The target is a Bet v I/Major latex protein domain-containing protein from Oleaceae, or possibly one domain of it.

Target sequence: MSKVLEVATPIRSSPDKFYDFFKNHTSDLLTVFPASFQSVQVLEGEDGKIGCVKVWNFIAGGISQMLKLRTEAINDAERTITYKAIEGDLMILYKVFQFTIAPGNGVAKWAIEYEKTTELVPPPEIYGVFSISITEVVDLYLLTH

Starting binder sequence: SLIEEIKAQIEEKEKLKAKGEELRDILEEENKKNGSPVIREYVMKAKSFIMIMQIRLDALRYMLKMLQ

Predicted structure:
Amino acid sequence: MSKVLEVATPIRSSPDKFYDFFKNHTSDLLTVFPASFQSVQVLEGEDGKIGCVKVWNFIAGGISQMLKLRTEAINDAERTITYKAIEGDLMILYKVFQFTIAPGNGVAKWAIEYEKTTELVPPPEIYGVFSISITEVVDLYLLTH
Amino acid sequence: SLIEEIKAQIEEKEKLKAKGEELRDILEEENKKNGSPVIREYVMKAKSFIMIMQIRLDALRYMLKMLQ
């Protein structure tokens, strides 16, 4: 049975711009947040479309990681996008890992759906905190550009 | 100001990270002497705390750079 970790981070940028960044411009994380995001490659599909598959290499907490994400759902009316991990280092710990980004007025919510590989695995707090960092950097970028 | 607020958070997180590193080192030394499941759990918790502080610091430092 999967569980959900929800994180809400204040934002000052418009939720439409924040949404558009993640829907259509996530590869810009390489220039917006280069301290964490090292490379991205589109393996399948197109940005902004369901089924798009990207391979990310990033550093979180000093640890280099690879993550292959597929865009599973897009809802423009609700400003939600769901990405599913289909391969990556975190899947040693989580056999199910997908997340939905939902920007709103004054706050961006991330909902991480996960299922542990064993009961000894903790909830994915590290990735929840990483979502706070990503949100804050992107928000500042959008406000200053 | 936003810059001063970010600098204050950086200083706080740096101090917390350093304390976590001290605790990790103490716990790792104890683990070598008296290894147990309880001590190993606290070693892992200290490492997780250090990692969380680093995740926040990387973002805060970059945001400070973006504003200057």

Every complex described here is a model, and every binding outcome is predicted from such models rather than measured.

Q: Binder Met51 rests against target Gly61, Ile63 and Ile126, while its neighbor Ile50 makes no lasting contact. What effect do I50V and M51D together have on affinity?

A: Predicted affinity falls sharply, and the variant cannot be placed reliably on the target. Putting a charged aspartate against nonpolar side chains is a plausible cause, though the two changes are not separated.

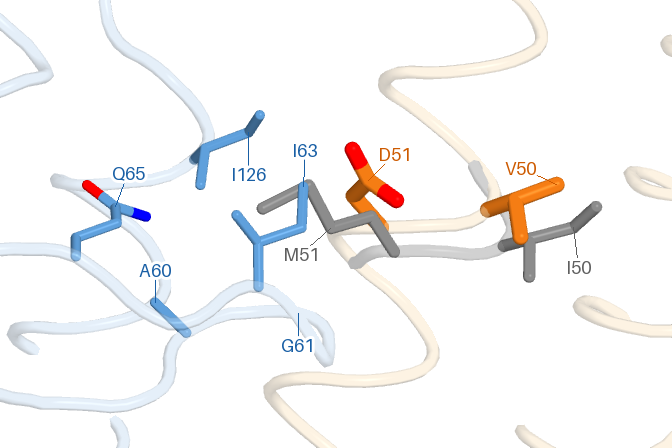
M51D and I50V near target Gly61, Ile63 and Ile126, with old side chains gray, new ones orange and target residues blue. The close-ups each come from a single predicted structure, whose polar contacts are dashed; the text goes by what most predictions agree on, which may be fewer bonds.

Q: Binder Ile52 contacts target Glu125, Ile126 and Val129. Binder Tyr62 lies against target Val32, Phe33, Pro34 and Val137 and hydrogen-bonds to the Val32 backbone. Is the I52M/Y62R variant a weaker or stronger partner?

A: Much weaker, the prediction suggests, with no dependable binding arrangement. Arginine probably cannot reproduce tyrosine's ring packing and hydrogen bond, and the flexible methionine may add to the loss.

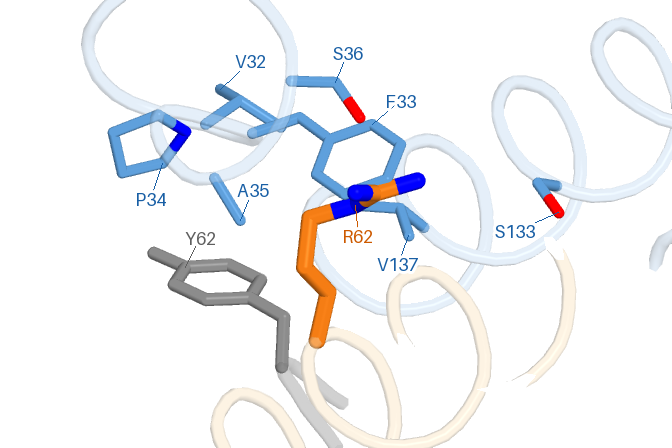
Y62R overlaid on the parent's pose, near target Val32, Phe33, Pro34 and Val137.

Q: Binder Ile55 sits among target Ala60, Gly61, Val129 and Phe130, with a backbone hydrogen bond to Ser133. Binder Tyr62 meets the target's Val32 region. Is I55W with Y62L predicted to improve on the parent sequence, the best design so far?

A: No, it is a large step backward, and the binder's placement is uncertain. Tryptophan may be too bulky for this site, while leucine gives up both ring and hydroxyl.

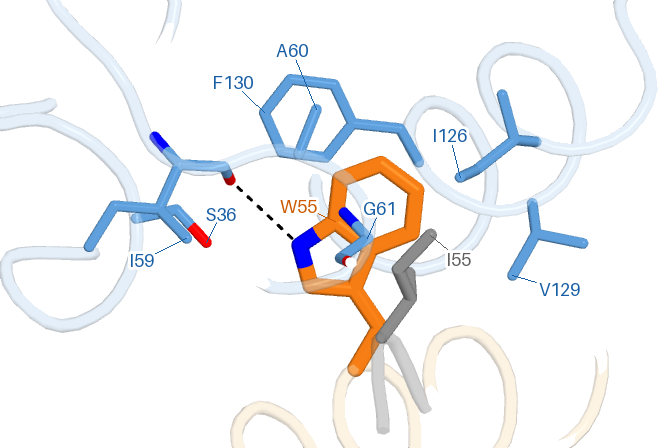
I55W among target Ala60, Gly61, Val129 and Phe130.

Q: Binder Met63 touches target Glu136, Val137 and Leu140, and binder Ile55 adjoins target Val129 and Phe130. How does affinity respond to I55K with M63V?

A: Computed affinity drops steeply, and no convincing complex emerges. Lysine would bring a charge into nonpolar surroundings, and valine may be too short to replace methionine.

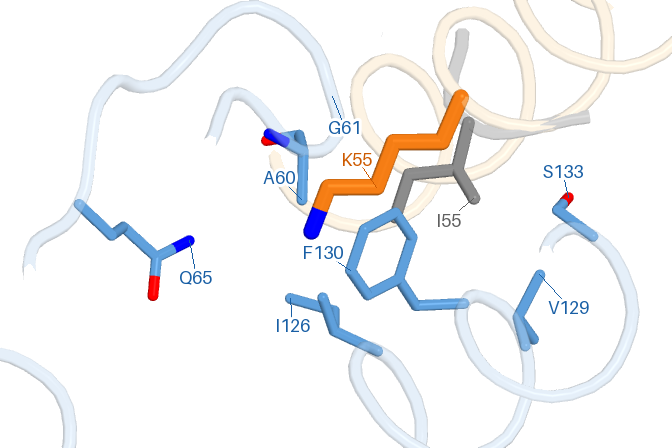
I55K overlaid on the parent's pose, beside target Gly61, Val129 and Phe130.

Q: Binder Leu67 leans on target Leu140, which binder Leu2 only grazes. Does the L2P/L67R variant make a weaker or stronger partner?

A: Weaker, according to the model. Binder Arg67 still reaches target Leu140, while binder Pro2 makes no consistent contact. Arginine may be a poorer match for that hydrophobic spot, or proline may disturb the start of the binder's first helix.

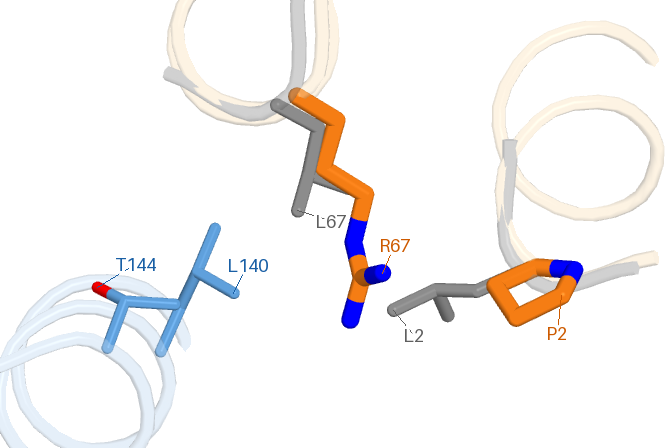
L67R and L2P with target Leu140 and Thr144.

Q: Binder Arg56 touches target Val129, hydrogen-bonds to Ser133 and forms a salt bridge with Glu136. Binder Met66 contacts target Leu140 and Tyr141. Would R56E with M66I be expected to improve on the parent sequence?

A: No, it is a major setback, with no trustworthy bound structure. Charge reversal is the likelier cause, since glutamate would repel target Glu136, but this pairing does not isolate it.

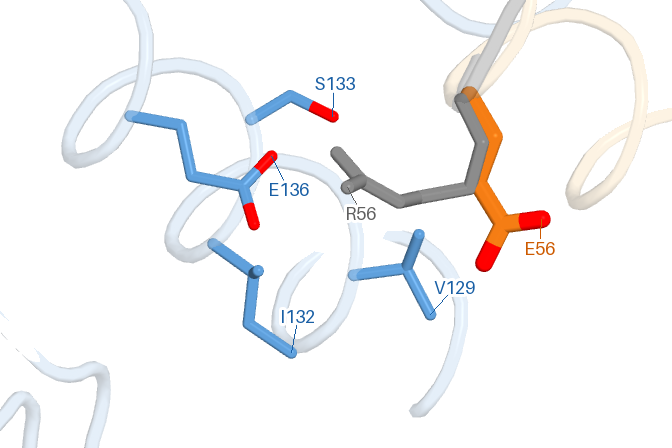
R56E near target Val129, Ser133 and Glu136.

Q: Binder Arg56 pairs with target Glu136, and binder Leu67 meets target Leu140. What happens to affinity when R56E is combined with L67K?

A: Predicted affinity decreases greatly, and the model again finds no clear placement. Both R56E variants fare similarly, which suggests that the salt bridge matters, although lysine may also suit target Leu140 poorly.

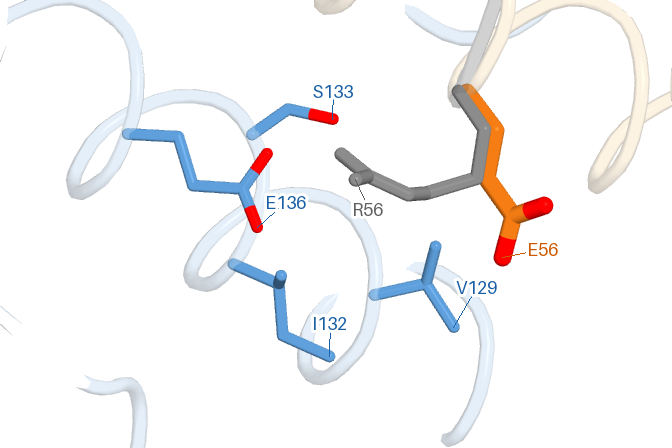
R56E overlaid on the parent's pose, with target Val129, Ile132, Ser133 and Glu136.

Q: Binder Ser48 brushes target Ile126, and binder Ile52 lies across target Glu125, Ile126 and Val129. Is the S48K/I52R variant a weaker or stronger partner?

A: Far weaker in the prediction, with its position unresolved. Although target Glu125 is acidic, the new positive charges probably cannot make up for lost hydrophobic packing.

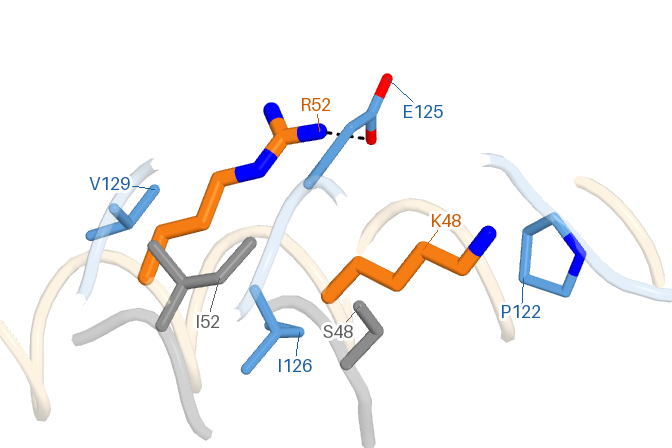
I52R and S48K near target Pro122, Glu125, Ile126 and Val129.

Q: Binder Arg56 and Met63 both engage target Glu136, through a salt bridge and packing respectively. Is R56H with M63W predicted to be an improvement?

A: No, it fares much worse and yields no reliable complex. Histidine is shorter than arginine and mostly uncharged, so it probably loses the salt bridge, while tryptophan may crowd the target helix.

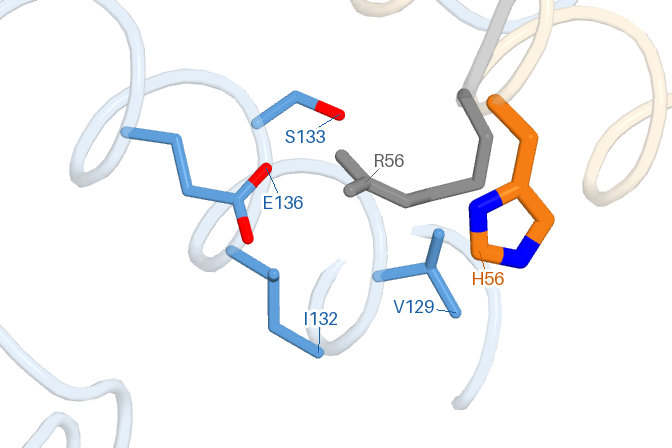
R56H beside target Val129, Ser133 and Glu136.

Q: Binder Gln54 contacts target Gly61, and binder Leu2 skims target Leu140. How do L2V and Q54R affect affinity?

A: Modeled affinity decreases. Binder Arg54 touches target Gly61 and Gly62, and binder Val2 lightly meets target Arg12. These contacts do not explain the decline.

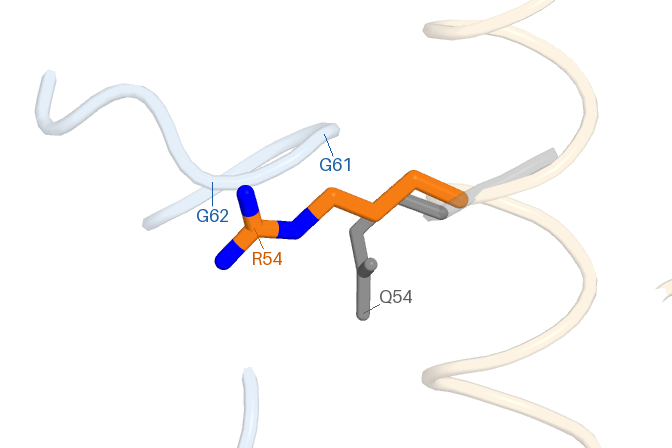
Q54R next to target Gly61 and Gly62.

Q: Binder Ser48 makes only glancing contact with target Ile126, while binder Met66 rests on target Leu140 and Tyr141. Is the S48I/M66F variant a weaker or stronger partner?

A: Stronger, the model indicates, and it becomes the parent sequence. Binder Ile48 settles against target Pro122 and Ile126. Binder Phe66 keeps target Leu140 and trades Tyr141 for Thr144 and His145. Added nonpolar packing at either end of the interface could explain the gain, so neither change can be credited alone.

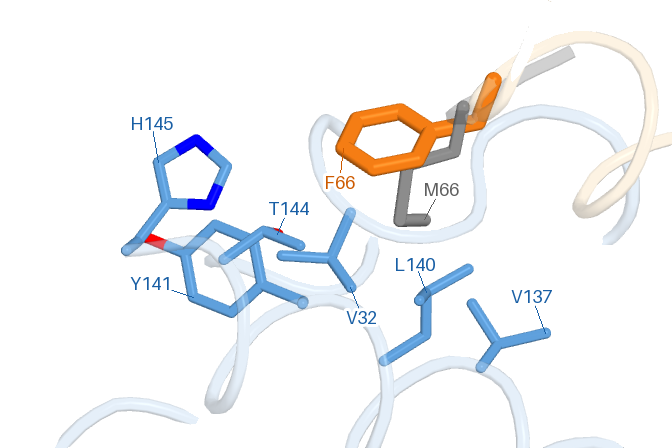
M66F with target Leu140, Tyr141, Thr144 and His145.

Q: Binder Phe66 now contacts target Leu140, Thr144 and His145, whereas Leu27, in the binder's first helix, has no regular target contact. Is L27A with F66I predicted to improve on the new parent sequence?

A: Yes, it is an improvement, and both changes are carried forward. Binder Ile66 retains only target Leu140, and binder Ala27 stays off the interface, so the contacts offer no clear reason. The change at 27 might act indirectly through the binder's fold.

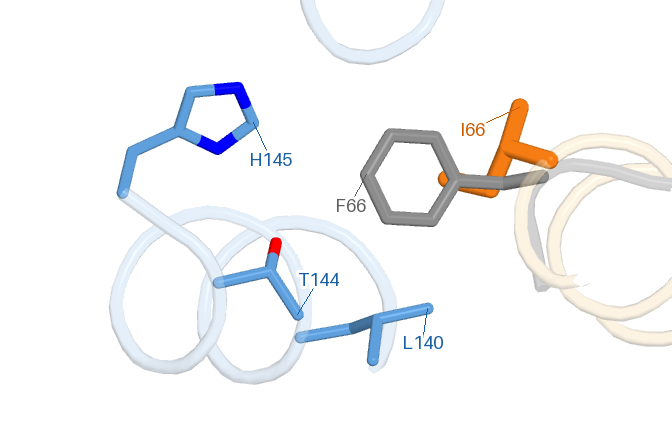
F66I near target Leu140, Thr144 and His145.

Q: Binder Met63 lies along target Glu136, Val137 and Leu140, and binder Ile26 has no stable contact. What is the effect of I26A with M63K on affinity?

A: Affinity is predicted to decrease. Binder Lys63 meets the same target residues, and binder Ala26 remains uninvolved. A charge beside target Val137 and Leu140 may cost more than any attraction to Glu136 repays, or alanine may loosen the binder's own packing.

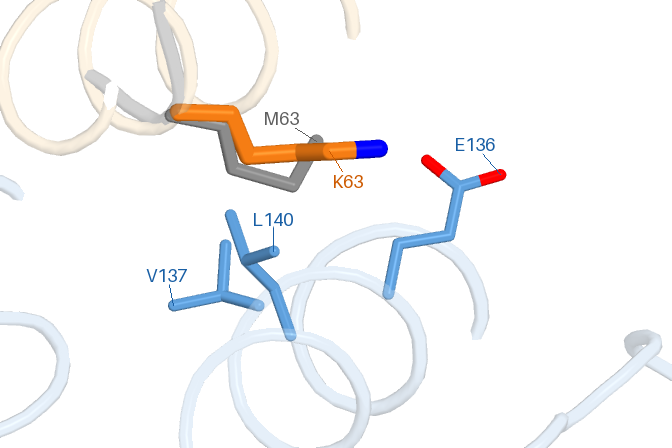
M63K against target Glu136, Val137 and Leu140.

Q: Binder Ala59 nestles against target Phe33 and Ser133, and binder Gln54 touches target Gly61. Does Q54N with A59V give a weaker or stronger partner?

A: A much weaker one is predicted, with no well-defined complex. Branched valine may not fit the space alanine occupies, and both substitutions are less favorable for a helix.

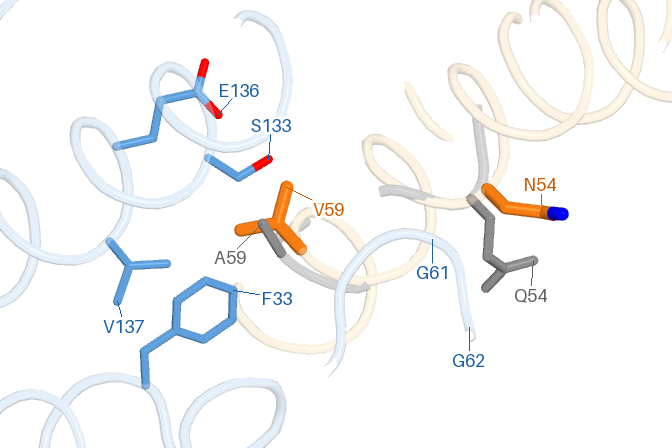
A59V and Q54N near target Phe33, Gly61 and Ser133.

Q: In the parent sequence, binder Ile55 contacts target Ala60, Gly61, Ile126, Val129 and Phe130, while binder Lys19 makes no persistent contact. Is K19A with I55T expected to be an improvement?

A: No, it is a step backward. Binder Ala19 remains off the interface. Binder Thr55 keeps target Val129, Phe130 and the backbone hydrogen bond to Ser133, and adds a hydrogen bond to the Gly61 backbone, but loses the other packing. Elsewhere, binder Met51 regains target Gly61 and Ile63, contacts the parent lacks, and binder Ile52 loses target Glu125. The new hydrogen bond seems not to compensate for the smaller hydrophobic surface.

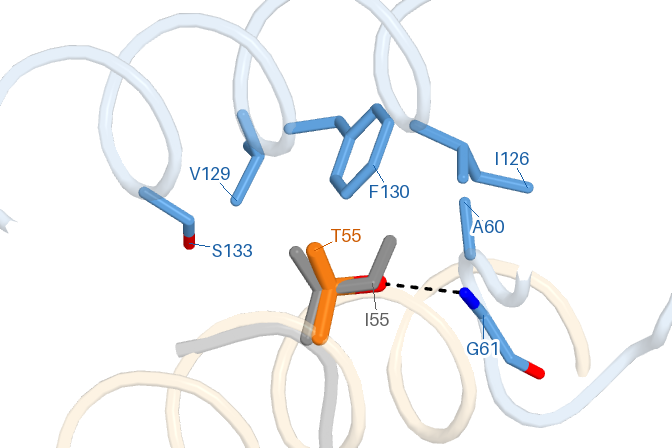
I55T among target Gly61, Val129, Phe130 and Ser133.

Q: Binder Ile52 sits on target Glu125, Ile126 and Val129, and binder Leu67 on target Leu140. How does affinity change with I52Y and L67F?

A: Computed affinity falls heavily, and the binding geometry is left uncertain. Either aromatic ring may be too large or rigid for a site that accommodates an aliphatic side chain.

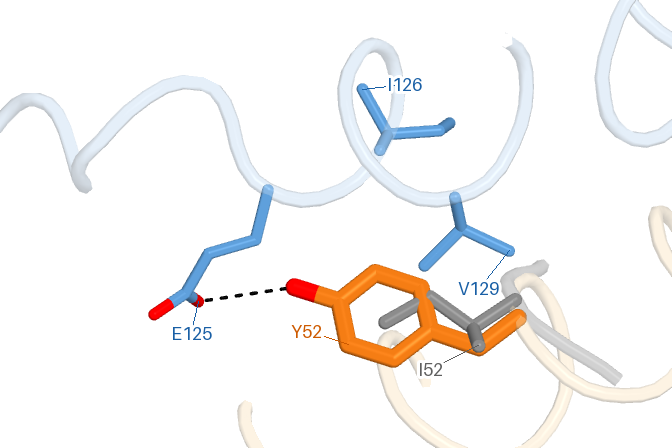
I52Y beside target Glu125, Ile126 and Val129.

Q: Binder Asp58 just reaches target Gly61 and Gly62, and binder Leu60 grazes target Glu136. Is the D58S/L60Y variant a weaker or stronger partner?

A: Weaker, by prediction. Binder Ser58 has no sustained contact, and binder Tyr60 still only brushes target Glu136. Binder Met51 picks up target Gly61 while binder Ile52 loses target Ile126, so these peripheral changes may shift how the helix sits.

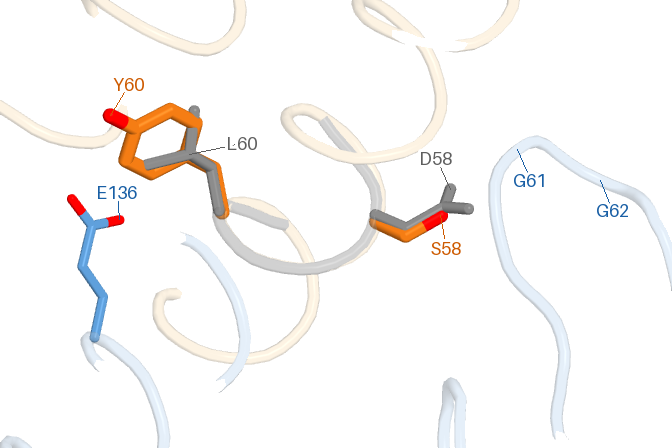
L60Y and D58S with target Gly61, Gly62 and Glu136.

The best design overall carries L27A, S48I and M66I relative to the start. It is predicted to bind far better than the starting binder, and its interface is modeled with confidence.

Final binder sequence: SLIEEIKAQIEEKEKLKAKGEELRDIAEEENKKNGSPVIREYVMKAKIFIMIMQIRLDALRYMLKILQ

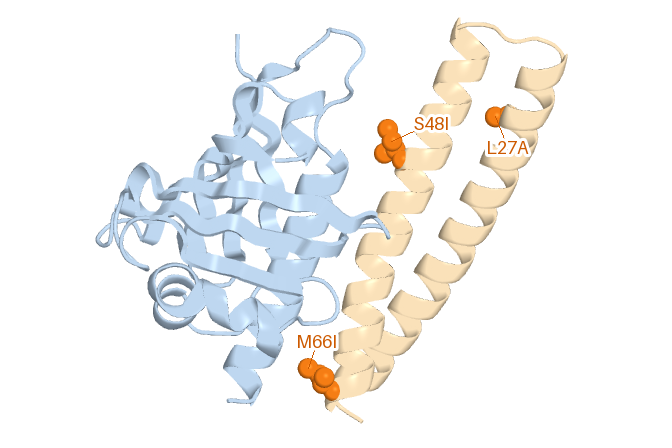
The final complex, with the target pale blue, the binder pale orange and the side chains changed by L27A, S48I and M66I as orange spheres.

The predictions favor a binder whose second helix lays a largely hydrophobic face along the target's helical stretch from Glu125 to Leu140 and the nearby loops. Isoleucine suits binder positions 48, 52 and 55, which together cover target Pro122, Ile126, Val129, Phe130, Ala60 and Gly61. Binder Met63, Ile66 and Leu67 supply nonpolar packing around target Leu140. In between, the favored binder keeps a small Ala59 against target Phe33 and Ser133, and Gln54 beside target Gly61. It also keeps a positive Arg56 for target Ser133 and Glu136, and Tyr62 to offer a ring and a hydrogen bond to the target's Val32 region.

Because the changes come in pairs, these individual preferences are inferences. The predictions argue against charges at binder positions 51, 52, 55, 62, 63 and 67, against losing Arg56 or Tyr62, against a small polar residue at 55, and against extra bulk at 52, 55, 59 or 63.